Biochemist: Our target is the dATP/dGTP pyrophosphohydrolase domain-containing protein from Escherichia coli.

Target sequence: MTTLTDKELIKEIKERIGSLDVRDNIERRAYEIALASLEREQIRHEHAKWSDSTFGCVGPIGPLKHLSKEALEAAAEPDDLSEWADMQFLLWDAQR

Starting antibody Fv, heavy (HC) and light (LC) chains each numbered sequentially: VH: EVTLKESGPALVKPTQTLTLTCTFSGFSFDTSRMVVGWIRQPPGKALEWLANITYEDKKAYNPSLKNRLTISKDTSKNQVVLTMTNMDPVDTATYYCARQSFRGFSVWGQGTMVTVSS VL: DIQMTQSPSSLSASVGDRVTITCLASEDVGLSLAWYQQKPGKAPKLLIYANYALASGVPSRFSGSGSGTDYTLTISSLQPEDFATYYCQQSYNANSTFGGGTKVEIK

Predicted starting complex, target first:
Amino acid sequence: MTTLTDKELIKEIKERIGSLDVRDNIERRAYEIALASLEREQIRHEHAKWSDSTFGCVGPIGPLKHLSKEALEAAAEPDDLSEWADMQFLLWDAQR
Amino acid sequence: EVTLKESGPALVKPTQTLTLTCTFSGFSFDTSRMVVGWIRQPPGKALEWLANITYEDKKAYNPSLKNRLTISKDTSKNQVVLTMTNMDPVDTATYYCARQSFRGFSVWGQGTMVTVSS
Amino acid sequence: DIQMTQSPSSLSASVGDRVTITCLASEDVGLSLAWYQQKPGKAPKLLIYANYALASGVPSRFSGSGSGTDYTLTISSLQPEDFATYYCQQSYNANSTFGGGTKVEIK
């Protein structure tokens, strides 16, 4: 068994979900949970690449100051998932 | 509530320098991790990215136009300025400014039409 | 310099049809792929970012898929308001590139 990259594993899981019998509920649920976790980590990695290429390496203070302002925007529109996504991206930058 | 608005000349003669200004309302360009970019679209043609600038003054330019483009900001006026030298009739387009994040260009100005002719 | 080749350049479809639009990148752009909708006389509107994440307020009939160099926008059941031109965009590094656009006409 060769070690799969995260991209290869995501592709394989999607293919297996697509081929499951409709009665394979436990396997489908397990694959869906794994897929969600892998895709979230892939987004985190891609965001880090974009942030580094766009802004350069930065410390946590700028992202944390921006996060405080973004939280106020999210409080004004709490059902807007894009505001929550923007807070998550800033938190990921601060934590690196 | 958050808006961007492009301003500048509607008509430019060939060889002249175009100066476009993007003015923000509803927010200030005074927060780190903020990006403003310029995109143009010739009539009936595709979108073409021109340049980006960050609050930290990091800049990126379309490589095919790099020698003709300068982007700058004036944070006290909430403005970003694009300068494009040696204009030609093929540069006739609608010019947009837009705010970018990892989510892409999510807030756009209405665009300003610039015609280059004698 | 990353090139984006978008196909088809135009298509016609009926309300209710499933529509697919393809974007090929000249190199791997990972998840740094966005889709925009543009109606005549209007600025573009972000539909999908990070290849498959729906922007706020975008109907669930829109979906993005693909990886590496091959990316697809799917409209699962075309609606009259979906008449527009669609653009892909890569932003893998600091430079951005848009595809050539796909005009979708409703029969």
């Amino acid at each position: 068994m060769t070690t799969l990259t995260d991209k290869e594993l995501i592709k394989e899981i999607k293919e297996r979900i697509g081929s499951l019998d409709v009665r394979d509920n436990i396997e489908r649920r397990a694959y869906e949970i794994a897929l969600a976790s892998l895709e979230r980590e892939q987004i985190r990695h891609e965001h880090a690449k974009w942030s580094d290429s766009t802004f350069g390496c930065v410390g946590p203070i700028g992202p944390l100051k921006h996060l405080s302002k973004e939280a106020l925007e999210a409080a004004a529109e709490p059902d807007d998932l894009s505001e929550w996504a923007d807070m998550q991206f800033l938190l990921w930058d601060a934590q690196r | 509530e958050v808006t961007l608005k492009e301003s500048g000349p509607a008509l430019v003669k060939p060889t002249q320098t175009l100066t476009l200004t993007c003015t923000f309302s509803g927010f200030s360009f005074d927060t780190s991790r903020m990006v403003v970019g310029w995109i143009r679209q010739p009539p009936g043609k595709a979108l073409e990215w021109l340049a980006n600038i960050t609050y930290e003054d990091k800049k990126a330019y379309n490589p095919s136009l790099k020698n003709r483009l300068t982007i700058s900001k004036d944070t006290s006026k909430n403005q970003v300025v694009l300068t494009m030298t040696n204009m030609d009739p093929v540069d006739t387009a609608t010019y947009y400014c837009a705010r970018q994040s990892f989510r892409g260009f999510s807030v756009w100005g209405q665009g300003t039409m610039v015609t280059v002719s004698s | 310099d990353i090139q984006m080749t978008q196909s088809p350049s135009s298509l016609s479809a009926s309300v209710g049809d499933r529509v697919t639009i393809t974007c090929l990148a000249s190199e791997d752009v990972g998840l740094s792929l966005a889709w925009y909708q543009q109606k005549p006389g209007k600025a573009p509107k972000l539909l999908i970012y990070a290849n498959y994440a729906l922007a706020s307020g975008v109907p669930s009939r829109f979906s993005g898929s693909g990886s590496g160099t091959d990316y697809t926008l799917t409209i699962s059941s075309l609606q009259p308001e979906d008449f527009a031109t669609y653009y892909c965009q890569q932003s893998y590094n600091a430079n951005s590139t848009f595809g050539g656009g796909t005009k979708v006409e409703i029969k």

All structures and outcomes here are computed predictions, not measurements.

Is binding preserved in the HC V35S/T54L/F102L mutant?

Structural biologist: No, it's predicted to fall, so the starting design remains the incumbent. HC V35 and T54 originally rest against target F55, and HC F102 against target E46, H47, W50 and F89. The mutant has no reliable pose, so disrupted aromatic packing is only a guess.

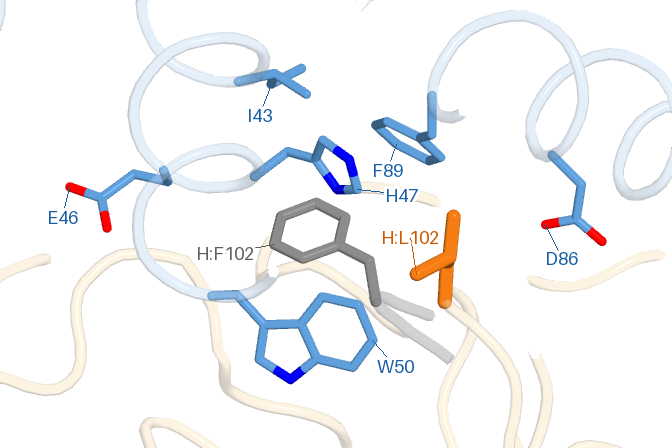
HC F102L near target H47, W50 and F89, with the old side chain gray, the new one orange and target residues blue. These views use one predicted model apiece and draw its polar contacts as dashes; only those that persist from model to model count as bonds in the text.

Biochemist: HC T31E/R33Y with LC Y52F: tighter, looser or the same?

Structural biologist: About the same, as modelled, and the incumbent stays. HC Y33 replaces arginine's salt bridge to target D93 with a hydrogen bond, and LC F52 settles against target I43. However, HC D30 and E31 lose hold of target K69, perhaps cancelling any gain.

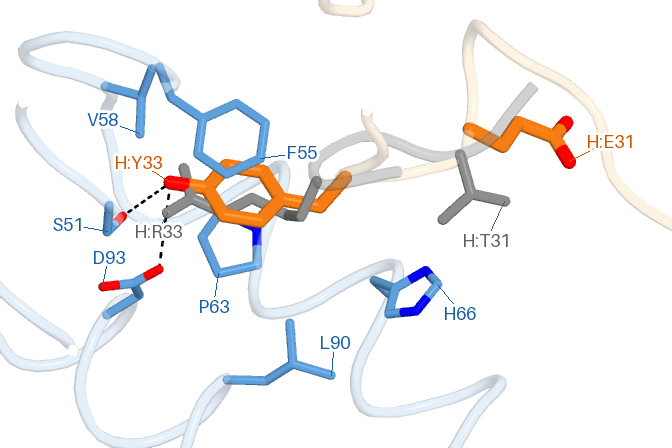
HC T31E/R33Y with target F55, H66 and D93.

Biochemist: Does HC F102K with LC S56N strengthen or weaken the complex?

Structural biologist: It weakens the predicted complex, so neither is kept. LC S56 normally hydrogen-bonds to target D80. No dependable pose emerges, but lysine probably suits the space beside target W50 and F89 poorly.

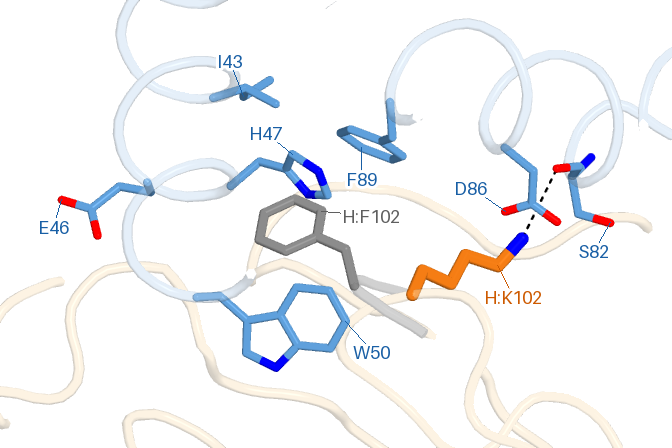
HC F102K with target W50, D86 and F89.

Biochemist: Is HC M34T/E56N with LC A94T favourable?

Structural biologist: Yes, it's predicted favourable and becomes the incumbent. Where glutamate only grazed target F55, HC N56 hydrogen-bonds to its backbone, and HC Y55 now packs against it too. LC T94 meets target S53. Together these may outweigh the lost salt bridge between HC D30 and target K69.

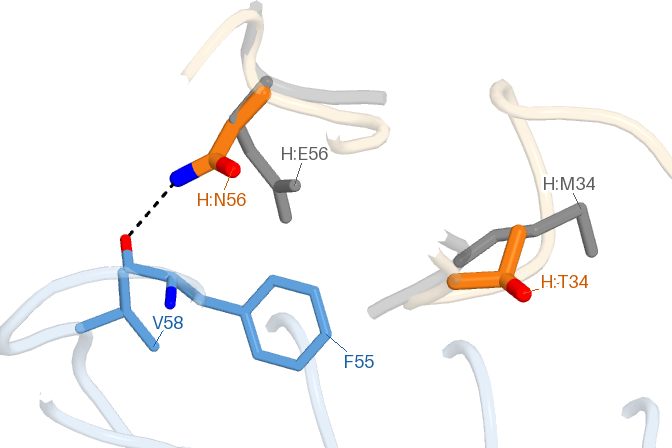
HC M34T/E56N with target F55 and V58.

Biochemist: Does binding survive HC T54I/R103P with LC Y52T?

Structural biologist: No, predicted binding drops sharply, and the incumbent stands. The original residues contact target F55, D86 and I43, respectively. The mutant can't be placed reliably, but proline cannot reproduce HC R103's salt bridge to D86 and may distort the loop.

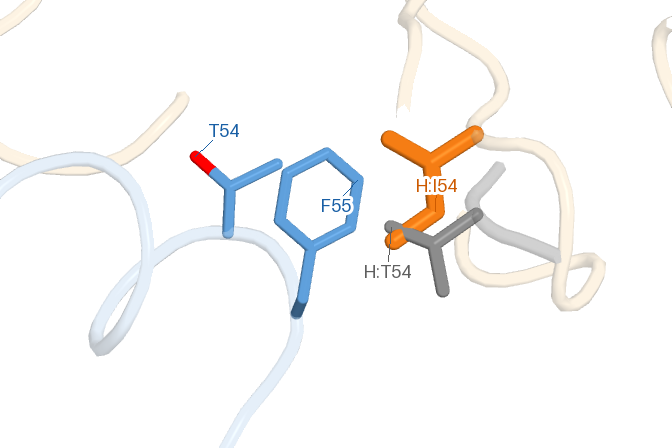
HC T54I with target T54 and F55.

Biochemist: Your verdict on HC S32Q/R33W with LC L31N?

Structural biologist: Looser in the model, so it's dropped. HC W33 packs broadly but loses arginine's bonds to target S51 and D93. LC N31 gives up target Q42 and I43, plausibly because an amide suits that patch less than leucine. LC D28's salt bridge to target K7 also goes.

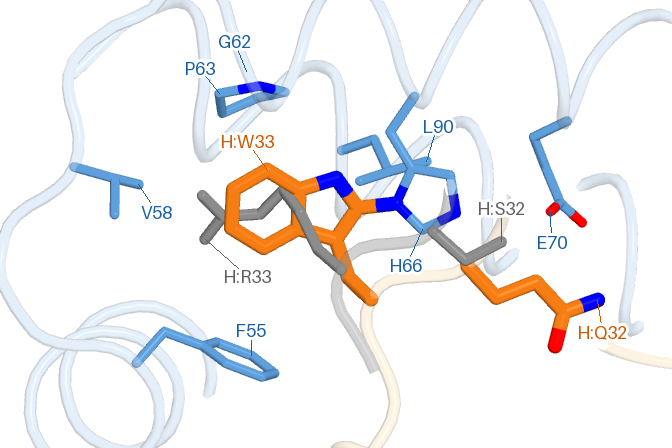
HC S32Q/R33W with target F55, P63 and H66.

Biochemist: Does LC G30S/L31I strengthen the complex or weaken it?

Structural biologist: It's predicted to strengthen it, and both carry forward. LC I31 keeps leucine's contacts with target Q42, I43 and E46. LC S30 adds a hydrogen bond to E46 where glycine made no lasting contact, a plausible source of the gain.

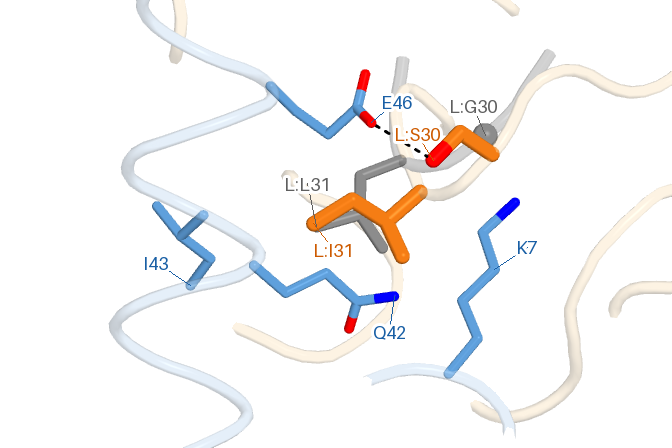
LC G30S/L31I with target Q42, I43 and E46.

Biochemist: Is HC S101P/F102L a favourable change?

Structural biologist: No, it's computed to be unfavourable, and the incumbent holds. HC L102 touches target D86 and F89 but loses the ring's packing against I43, E46, H47 and W50. HC R103 also loses its salt bridge to target D86, possibly because proline reshapes the loop.

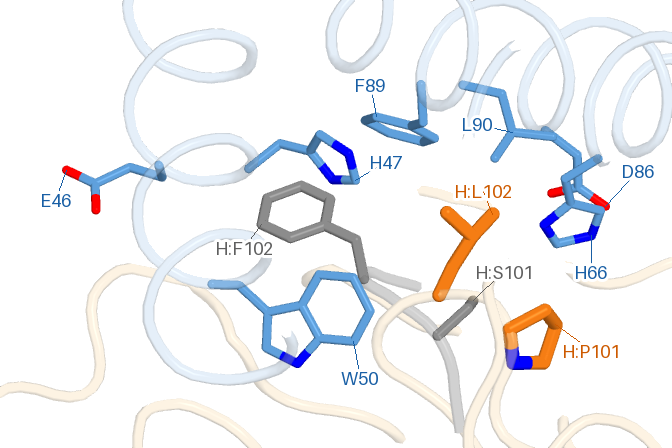
HC S101P/F102L with target W50, D86 and F89.

Biochemist: Is binding preserved with HC T31D and LC S96Y?

Structural biologist: Preserved and improved in the prediction, giving a new incumbent. HC D31 turns threonine's hydrogen bond with target K69 into a salt bridge and leans on H66. LC Y96 hydrogen-bonds to target W50, apparently spanning a gap serine couldn't.

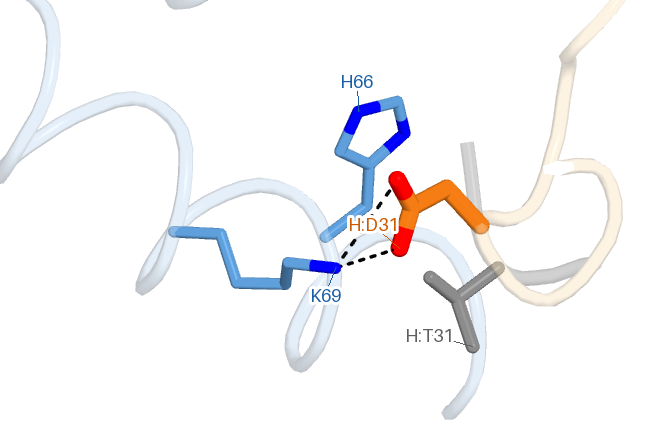
HC T31D with target H66 and K69.

Biochemist: Tighter, looser or unchanged for HC N56V/K58V with LC S32N?

Structural biologist: Looser, by prediction, so none is retained. HC V56 still touches target F55, but its side chain cannot hydrogen-bond, and HC V58 hardly reaches the ring lysine lay against. LC N32 retains serine's bond to target E46, suggesting the cost lies around F55.

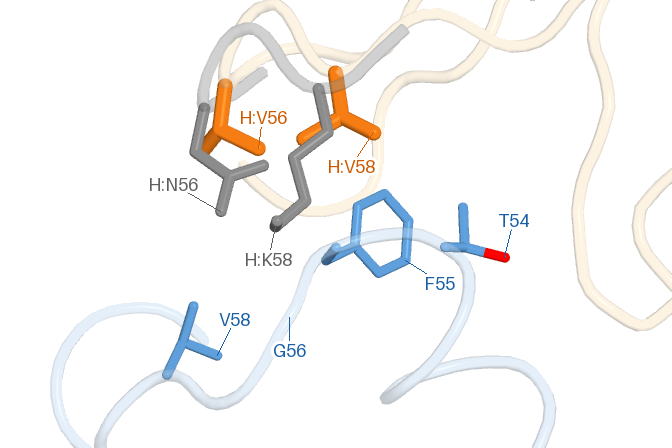
HC N56V/K58V with target T54 and F55.

Biochemist: What does HC V35Q/K58R with LC S32G do to the complex?

Structural biologist: It weakens the modelled complex, leaving the incumbent in place. HC R58 gains hydrogen bonds to the backbone of target S53 and T54. But polar HC Q35 loses valine's packing against target F55, and LC G32 forfeits the bond to target E46, which together seem to matter more.

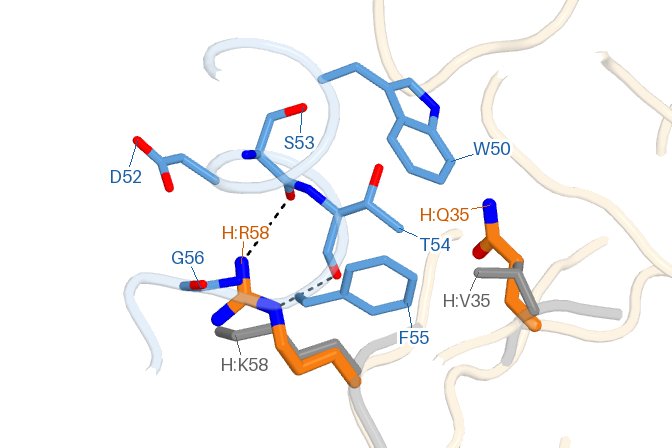
HC V35Q/K58R with target W50, S53, T54 and F55.

Biochemist: Would HC S32A/R33P/V35M favour binding?

Structural biologist: Yes, it's predicted to, and it becomes the incumbent. HC M35 extends valine's contact with target F55 to W50 and T54, while HC A32 keeps the backbone hydrogen bond to target H66. HC P33 stays against target F55 but sacrifices the D93 salt bridge. Fuller hydrophobic packing may repay that loss.

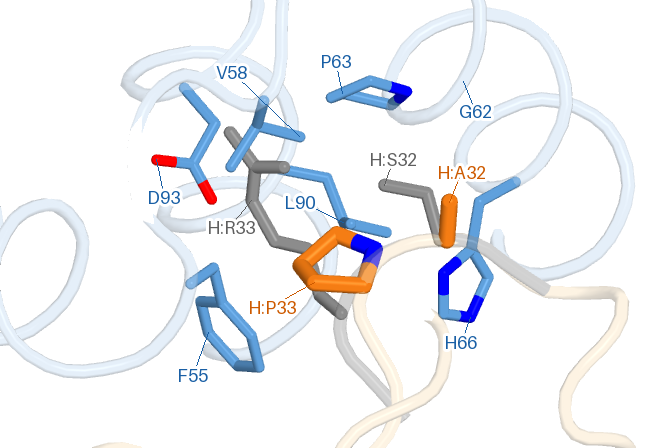
HC S32A/R33P with target F55, H66 and D93.

Biochemist: Does LC A53V/A55E preserve binding?

Structural biologist: Yes, predicted binding improves, and both are kept. Neither alanine made a stable contact, and the replacements only brush target I43 and S82, respectively. LC S56 gains packing against target L81, while HC R103 leaves target S82. These contacts don't really explain the gain.

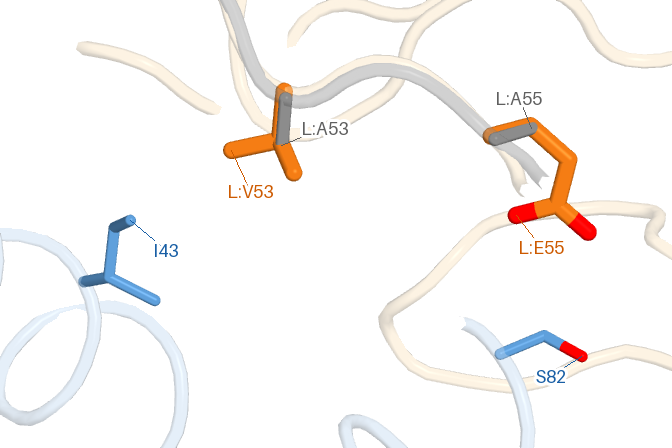
LC A53V/A55E with target I43 and S82.

Biochemist: What's the verdict on HC P33G/F105L?

Structural biologist: Much the same computed binding, so the incumbent stays. HC G33 loses proline's packing against target F55 and backbone bond to H66, while HC A32 picks up target P63, perhaps compensating. Neither residue at HC 105 consistently touches the target.

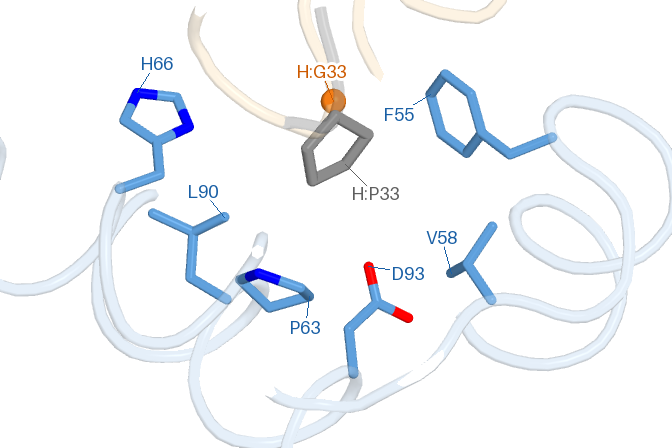
HC P33G with target F55, P63 and H66.

Biochemist: Is the complex stronger or weaker with HC M35G and LC V53L?

Structural biologist: Weaker in the prediction, so both are discarded. Glycine removes methionine's packing against target W50, T54 and F55, probably leaving a cavity, and HC A32 loses target G62 and H66. LC L53 sits more fully against target I43, apparently without making up the difference.

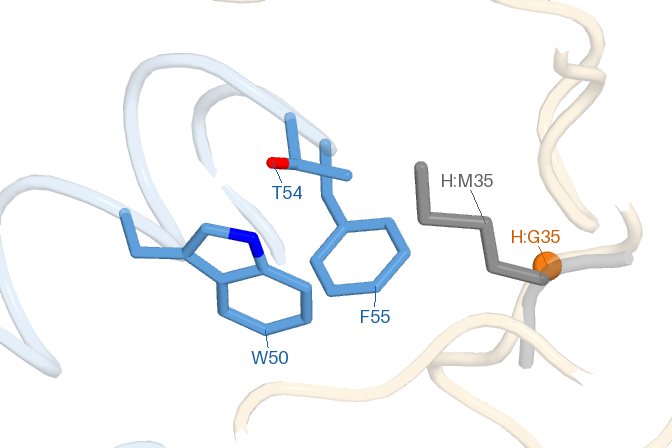
HC M35G with target W50, T54 and F55.

Biochemist: Is HC A32T/N56L with LC S91F favourable?

Structural biologist: No, it's predicted to be strongly unfavourable, and the incumbent remains. HC T32 loses alanine's packing against target G62 and backbone bond to H66. HC L56 touches target F55 without asparagine's hydrogen bond. LC F91, like serine, merely skims target W50, while LC Y96 loses its bond there. Added bulk may be displacing these loops.

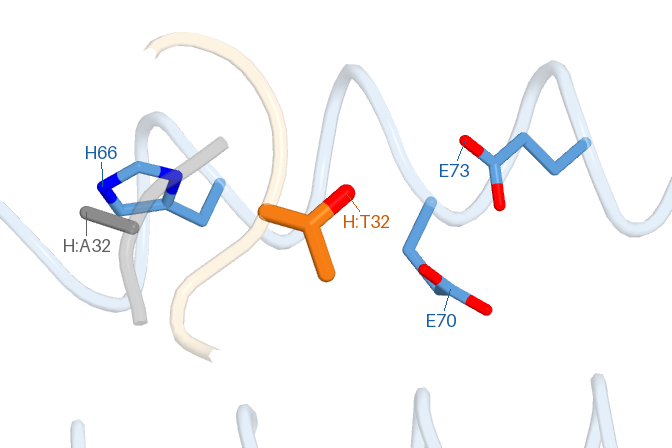
HC A32T with target H66, E70 and E73, the old binder laid onto the new pose.

Biochemist: Is binding preserved in HC D31S/F102Y?

Structural biologist: No, it's expected to decline, so neither is adopted. HC S31 loses the salt bridge to target K69 and packing against H66. HC Y102 keeps phenylalanine's partners, making the lost charge the likelier cause, though the added hydroxyl could contribute.

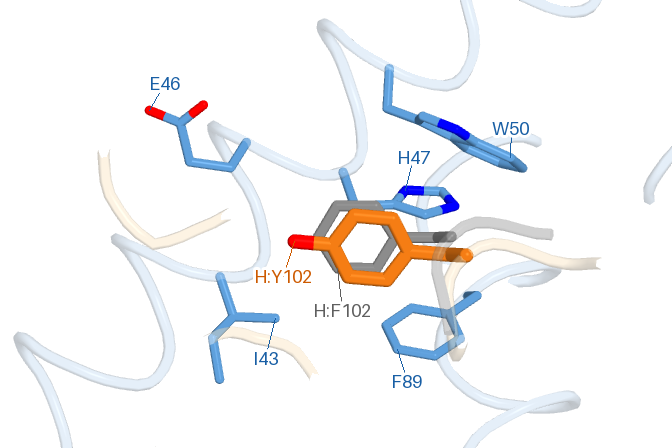
HC F102Y with target E46, H47, W50 and F89.

Biochemist: Which design is best overall?

Structural biologist: The one carrying HC T31D/S32A/R33P/M34T/V35M/E56N and LC G30S/L31I/A53V/A55E/A94T/S96Y. It's predicted to bind far better than the start, with a confidently modelled interface.

Final sequence: VH: EVTLKESGPALVKPTQTLTLTCTFSGFSFDDAPTMVGWIRQPPGKALEWLANITYNDKKAYNPSLKNRLTISKDTSKNQVVLTMTNMDPVDTATYYCARQSFRGFSVWGQGTMVTVSS VL: DIQMTQSPSSLSASVGDRVTITCLASEDVSISLAWYQQKPGKAPKLLIYANYVLESGVPSRFSGSGSGTDYTLTISSLQPEDFATYYCQQSYNTNYTFGGGTKVEIK

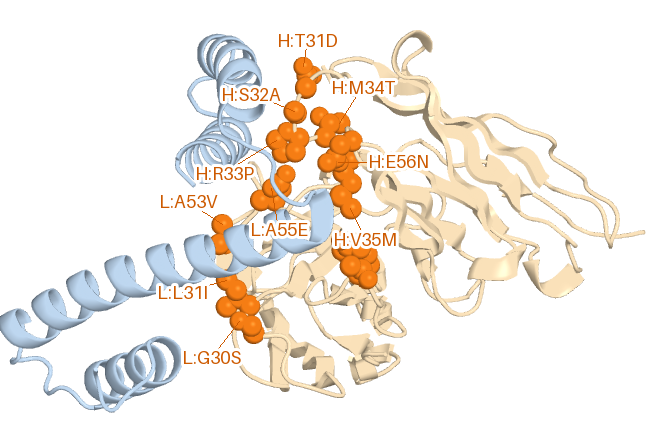
The final complex, with the target pale blue, the binder pale orange and side chains differing from the start as orange spheres.

Biochemist: What does this target want from a binder?

Structural biologist: The predictions favour nonpolar packing on target W50, F55 and F89, from methionine at HC 35 and phenylalanine at HC 102, with an aliphatic LC 31 against target I43. Around that, they favour complementary charges, HC D31 facing target K69 and HC R103 facing target D86. Hydrogen bonds complete the fit: HC N56, LC S30 and LC Y96 reach the target's F55 backbone, E46 and W50, respectively.

Because the mutations come in groups, individual preferences are inferences. HC 32 seems best kept small, whereas HC 33 can do without its charge. The predictions argue against small or polar residues at HC 35, purely hydrophobic ones at HC 56, replacing HC F102, or putting proline beside it.